Nanobody variants against the endoribonuclease YbeY

YbeY is a bacterial endoribonuclease involved in ribosomal RNA maturation. The site considered here centres on beta strands bearing both acidic and hydrophobic side chains, bordered by a helix and loops.

Target sequence: MLEIDNQTPLESDFLLLEKIANVLAPTQIIELVLVSDETIREINKDLRGCDYATDVLSFPLEAIPHTPLGSVVINAPLAQTNALKLGHSLENEIALLFIHGVLHLLGYDHEKDKGEQRQKESELIKAFNLPLSLIERTQD

Starting nanobody (VHH) sequence: QLQLVESGGGLVQAGGSMRLSCAASGSIGGYKFGWHRQAPGKQRELVAAIEGGSITYDDSVKGRFTISRDNTKNTVYLQMNSLKVEDTAVYYCARLSMLLSRALYWGQGTQVTVSS

Predicted complex (target, then binder):
Amino acid sequence: MLEIDNQTPLESDFLLLEKIANVLAPTQIIELVLVSDETIREINKDLRGCDYATDVLSFPLEAIPHTPLGSVVINAPLAQTNALKLGHSLENEIALLFIHGVLHLLGYDHEKDKGEQRQKESELIKAFNLPLSLIERTQD
Amino acid sequence: QLQLVESGGGLVQAGGSMRLSCAASGSIGGYKFGWHRQAPGKQRELVAAIEGGSITYDDSVKGRFTISRDNTKNTVYLQMNSLKVEDTAVYYCARLSMLLSRALYWGQGTQVTVSS
């Protein structure tokens, strides 16, 4: 189940993200926070000690039964810039970032795995009929 | 949409006690809730918040107010003791965002008036 804290002018029904959340975490709540470049920088600084803006952050909660899974924070202006640069829609860029963020909430870590997170991302891109060009995005 | 209905407000003398209730239309487990207040001519301010076992109070009410919840009744409470005239305000229950503690849904509010 998806709960949305949208602090941006972006208008969306978020139905695609809700479907993704229901597949990845069918019994738990995921908070999605949509923010500006400056706000994600402040969150990163205040909660992780990193003074820079980024495209997505994940904040897992403790793994306690029947509690929310955690929060995914997305930089909506940066997602728009990147979608334009890479030639796909804002909705698709946000979906990719959301998939990436939720996999981190589930314990995936591409820096320590053997490609398992990237493989899962590719599978989800295909399963949700997202443009296959997004697979190239995941290989950076 | 989750509905929140506050009750229990009214008139009380300074030094008295009052308990506010916030009835939710659905399950409250796993969510963050807060009590806010708005005094005349002032901005709405957070008074207390509860998430699981984690509780936060504004410094002006520490030791006097207690936030609690009953998941079986889908109700959040604010026990207010040693009330002061400065506690006079409309009190609002809110469902808060998990990460940033922003109010997502508000109740209608209940008036608390503390007379000297």

All structures and binding effects here are predicted by computation, and none comes from an experiment. Residues are numbered sequentially along each chain, not by an antibody scheme.

The starting binder meets the target mainly through its third binding loop, CDR3, with Tyr31 contributing from CDR1. Every change is in the binder, and each variant is built on and compared with the working design, the best one so far.

1. Q: Gly30 in CDR1 grazes target Pro68, while Met98 in CDR3 lies against target Glu31 and Pro68, its backbone hydrogen-bonded to Glu31. What does G30H+M98F do? A: Predicted affinity is higher, and this becomes the working design. His30 rests on target His66 and hydrogen-bonds to its backbone. Phe98 keeps the methionine's contacts and adds target Glu3, which also gains a hydrogen bond from binder Tyr31. Both new rings probably cover more surface, but their contributions cannot be separated.

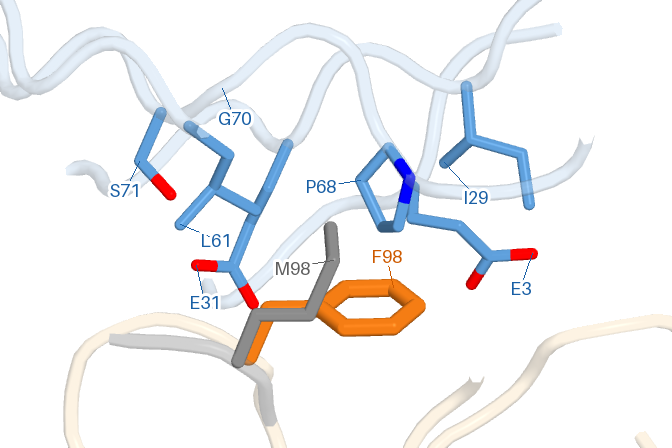
M98F near target Glu3, Glu31 and Pro68, with the old side chain gray, the new one orange and target residues blue. In every panel, a dashed line is a polar contact in that particular model; only those that persist from model to model count as bonds in the text.

2. Q: Arg95 in CDR3 forms a salt bridge with target Glu3, and Phe98 contacts target Glu3, Glu31 and Pro68. How does R95N+F98N fare? A: It is strongly disfavored by the calculation and is dropped. No reliable bound arrangement emerges. Asparagine supplies neither a positive charge nor a broad packing surface, so either loss could be responsible.

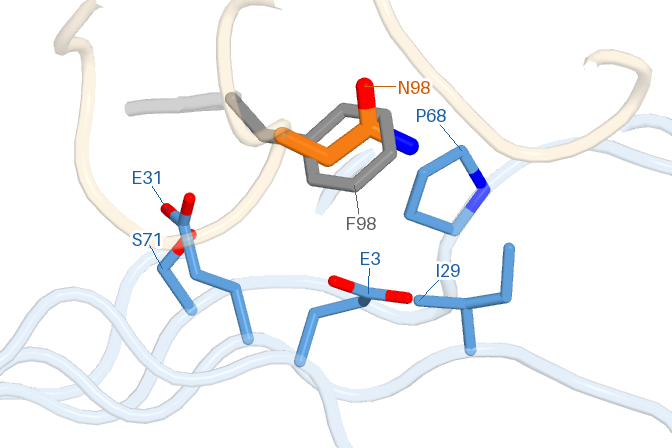
F98N overlaid on the earlier design's pose, near target Glu3, Glu31 and Pro68.

3. Q: Gly53 in CDR2 has no consistent target partner, and Arg95 pairs with target Glu3. What follows from G53M+R95E? A: Computed binding goes down sharply, and the working design stands. The model cannot place this variant with confidence. Glu95 would plausibly repel target Glu3, although the bulk of Met53 may also matter.

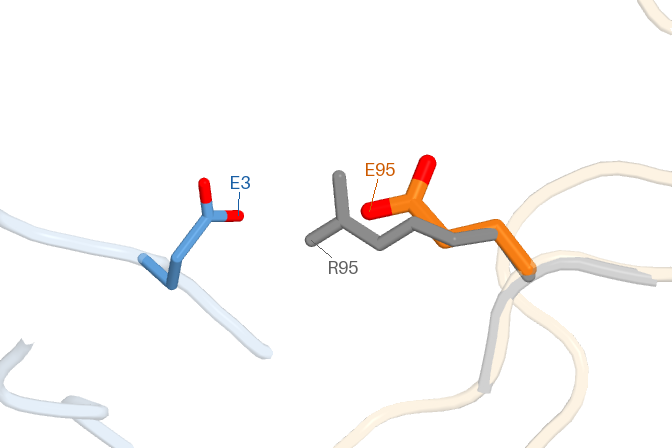
R95E beside target Glu3, overlaid on the earlier design's pose.

4. Q: In CDR3, Ser97 touches target Asp5, while Arg102 forms a salt bridge with that aspartate and leans on target Gln7. What is the effect of S97N+R102S? A: The modelled interaction gets weaker, so neither change is kept. The new contacts are uncertain. Serine cannot replace the salt bridge, a likely cost, and asparagine may fit less easily at position 97.

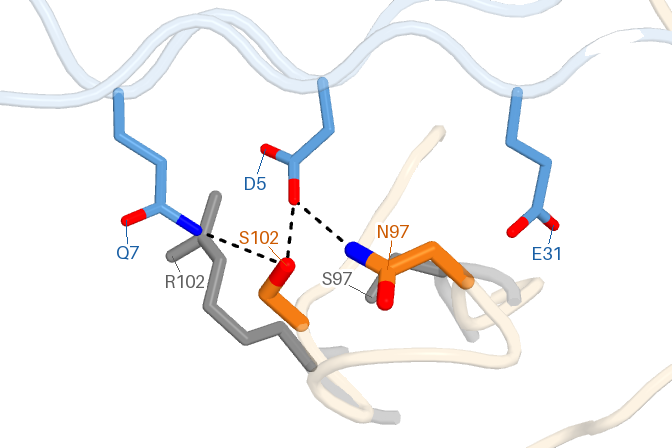
S97N+R102S with target Asp5, Gln7 and Glu31.

5. Q: Glu51 in CDR2 only brushes target Leu61 and Pro68. What happens with E51I? A: The change is predicted to be beneficial and joins the working design. Ile51 settles against target Pro68, and the backbone of binder Gly53 hydrogen-bonds to target Thr67. Binder Tyr31 loses its hydrogen bond to target Glu3, and binder Leu99 its contact with target Ser71. A nonpolar side chain probably suits this hydrophobic loop patch better than a charge does.

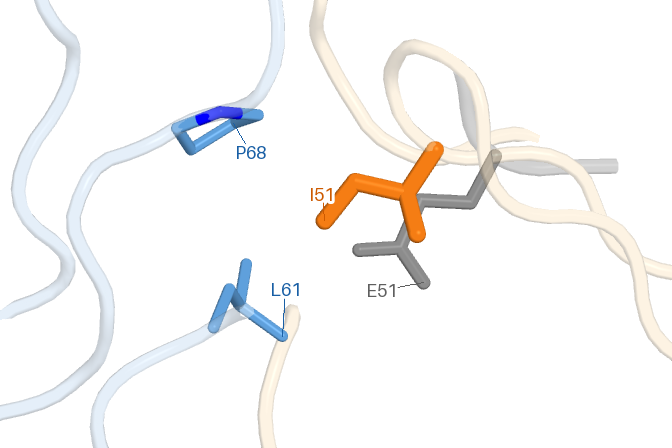
E51I with target Leu61 and Pro68.

6. Q: In CDR3, Leu99 sits against target Leu47 and Phe59, its backbone bonded to target Glu31, while Leu104 skims target Glu3. How does L99V+L104V compare? A: Predicted affinity is much lower, and the pair is set aside. Val99 keeps the backbone bond and touches target Phe59 and Ser71, but loses Leu47; Val104 has no lasting contact. Binder Tyr31, Ser97 and Phe98 lose some packing, though His30 picks up target Ile29. Valine may be too short at either position.

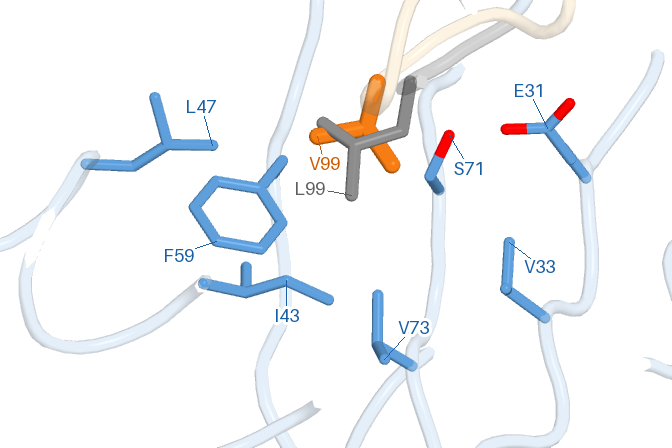
L99V among target Glu31, Leu47, Phe59 and Ser71.

7. Q: Arg95 pairs with target Glu3, and Arg102 pairs with target Asp5 while touching Gln7. What does R95F+R102K bring? A: The modelled interaction gets far weaker, leaving the working design in place. No dependable complex is obtained. Lysine preserves the charge at 102, so suspicion falls more on the charge removed at 95, although lysine's shorter reach could contribute.

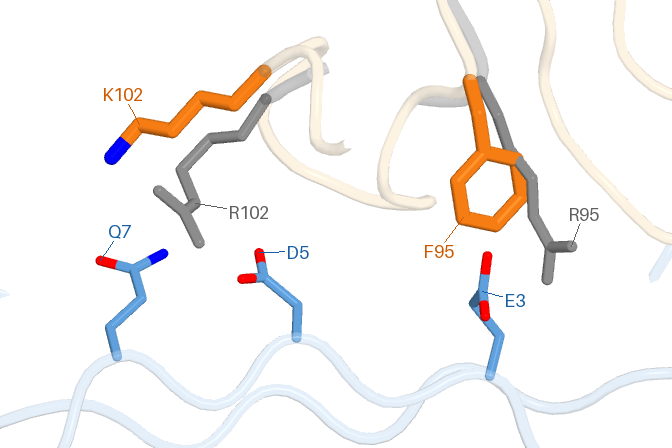
R95F+R102K overlaid on the earlier design's pose, with target Glu3, Asp5 and Gln7.

8. Q: His30 rests against target His66, and Arg95 bridges to target Glu3. What is expected of H30L+R95Y? A: The pair is predicted to be strongly deleterious and is not retained. Its position on the target is unresolved. Tyrosine can hydrogen-bond but offers the glutamate no opposite charge, a plausible cause; the share due to Leu30 is unknown.

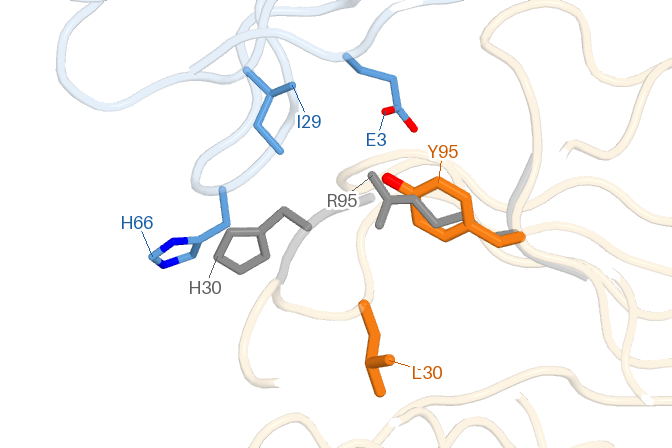
H30L+R95Y overlaid on the earlier design's pose, with target Glu3, Ile29 and His66.

9. Q: The backbone of Gly53 hydrogen-bonds to target Thr67. What does G53T do? A: It is predicted to be about neutral, and the working design keeps glycine. Thr53 gives up that bond and just grazes target Ile64. Binder His30 bonds to the backbone of target His66, while binder Arg102 and Leu104 gain packing against target Asp5 and Glu3, respectively. These gains may offset the loss.

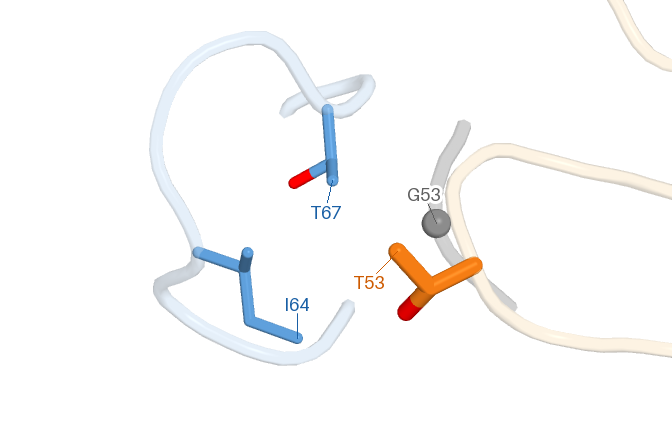
G53T with target Ile64 and Thr67.

10. Q: Ile51 contacts target Pro68, and Leu100 in CDR3 contacts Ile43 in the target's helix. How does I51F+L100N turn out? A: Computed binding goes down, so both changes are dropped. Phe51 reaches target Leu61 as well as Pro68, but Asn100 finds no steady partner. Other contacts shift both ways: binder Arg95 gains a salt bridge to target Glu31, for example, while binder Gly53 loses its bond to target Thr67. Losing hydrophobic contact with the helix may outweigh the gains, though Phe51 could also be at fault.

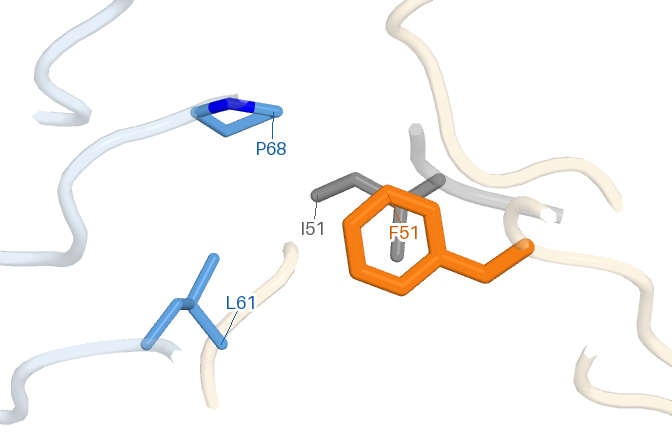
I51F with target Leu61 and Pro68.

11. Q: Arg95 forms its salt bridge with target Glu3, which binder Leu104 lightly touches. What results from R95E+L104V? A: The variant is heavily disfavored by the calculation and goes no further. It has no trustworthy bound geometry. Placing like charges together is a likely cause, with any cost of the shorter Val104 mixed in.

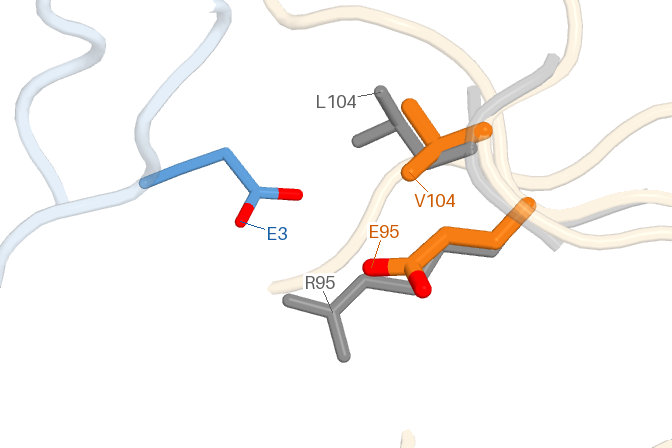
R95E+L104V near target Glu3, overlaid on the earlier design's pose.

12. Q: Leu96 in CDR3 makes only glancing contact with target Glu3. What about L96K? A: Predicted affinity is lower, and leucine stays. Lys96 makes no stable target contact despite the acidic site. Binder Ser97 trades packing on target Asp5 for a hydrogen bond to target Glu31; binder Gly53 and Phe98 lose contacts, while Leu99 and Leu104 gain some. The contacts give no clear explanation, but leucine may help support the loop's shape.

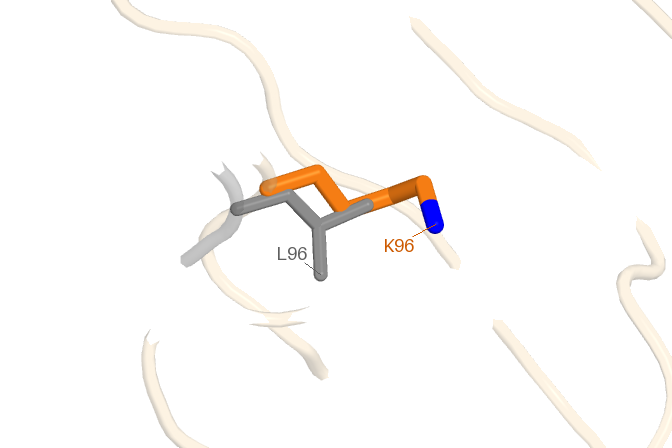
L96K, with no target residue close enough to be drawn.

13. Q: Arg95 pairs with target Glu3, and Leu99 meets target Leu47 and Phe59 while its backbone bonds to Glu31. How does R95E+L99I fare? A: Computed binding goes down steeply, and the working design is unchanged. The complex is too uncertain to assign contacts. Charge reversal at 95 could account for this, so little can be concluded about isoleucine at 99.

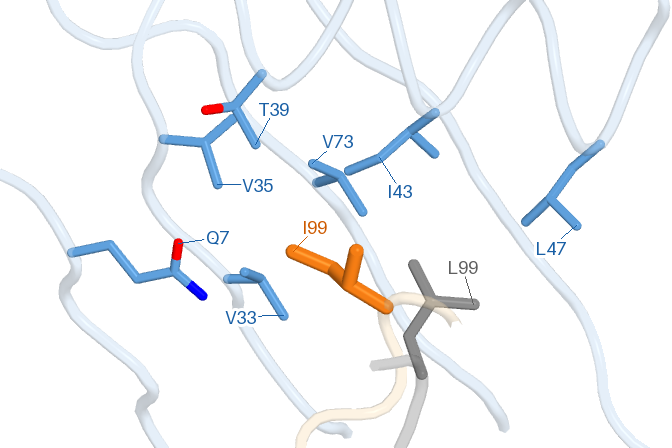
L99I with target Val33, Ile43, Leu47 and Val73.

14. Q: Leu100 lies against target Ile43. What is the effect of L100Y? A: The modelled interaction gets much weaker, so leucine is retained. Tyr100 still touches target Ile43 and adds a hydrogen bond to target Asp46, but binder Ser97 and Phe98 lose their packing against target Asp5 and Glu3, respectively. The larger ring may nudge CDR3 out of position, at a cost the new bond does not repay.

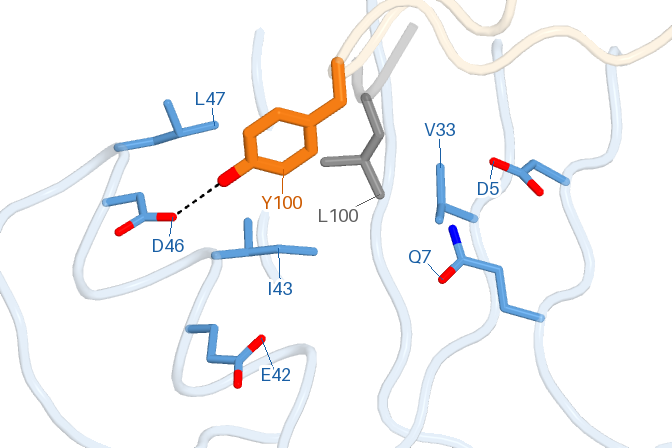
L100Y near target Glu42, Ile43, Asp46 and Leu47.

15. Q: His30 sits against target His66, and the Gly53 backbone bonds to target Thr67. What does H30G+G53S do? A: It is favored by the calculation and becomes the working design. Gly30 only skims target Ile29 and Pro68, and Ser53 has no persistent contact. Binder Arg102 and Leu104 gain packing against target Asp5 and Glu3, respectively. CDR3 may seat better, but the same gains accompany the neutral G53T, so contacts alone do not explain the result.

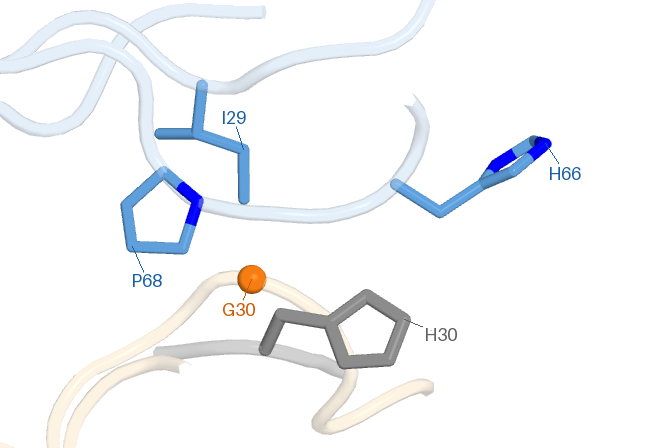
H30G with target Ile29, His66 and Pro68.

Variant 15 is the best design overall. It differs from the start by E51I+G53S+M98F, with position 30 back to glycine. Its predicted affinity is much higher than the starting design's, and its interface is modelled with moderate confidence.

Final sequence: QLQLVESGGGLVQAGGSMRLSCAASGSIGGYKFGWHRQAPGKQRELVAAIIGSSITYDDSVKGRFTISRDNTKNTVYLQMNSLKVEDTAVYYCARLSFLLSRALYWGQGTQVTVSS

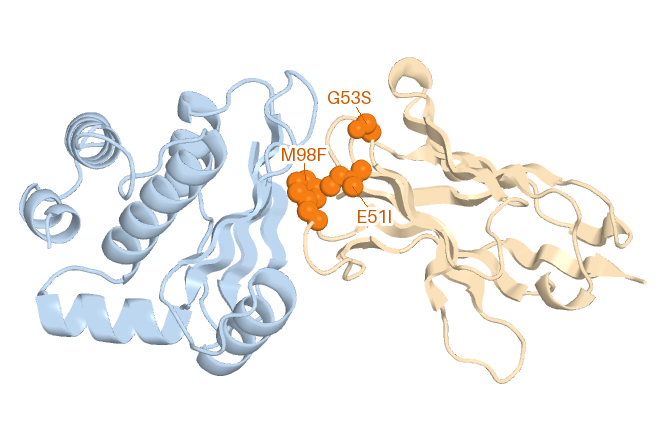
The whole final complex, with the target pale blue, the binder pale orange and side chains that differ from the start as orange spheres.

The predictions favor a binder whose CDR3 meets the target's acidic strand with positive charges: Arg95 for target Glu3, and Arg102 for target Asp5. Every variant replacing either arginine is disfavored, strongly so whenever Arg95 is involved, although each also carries a second change.

Between those charges, the predictions favor well-fitted hydrophobic side chains. Phe98 covers target Glu3, Ile29, Glu31 and Pro68, Leu99 reaches target Leu47 and Phe59, and Leu100 meets target Ile43. The binder backbone at 98 and 99 hydrogen-bonds to target Glu31, while binder Tyr31, Ser97 and Leu104 add packing. In CDR2, nonpolar Ile51 beside target Leu61 and Pro68 is the only gain traced to a single change; the small Gly30 and Ser53 are favored as a pair.

The calculations argue against tyrosine at binder position 100 and lysine at 96, each tested alone. Paired changes also suggest avoiding an acidic or uncharged residue at 95, asparagine at 98 or 100, and valines at 99 and 104 together.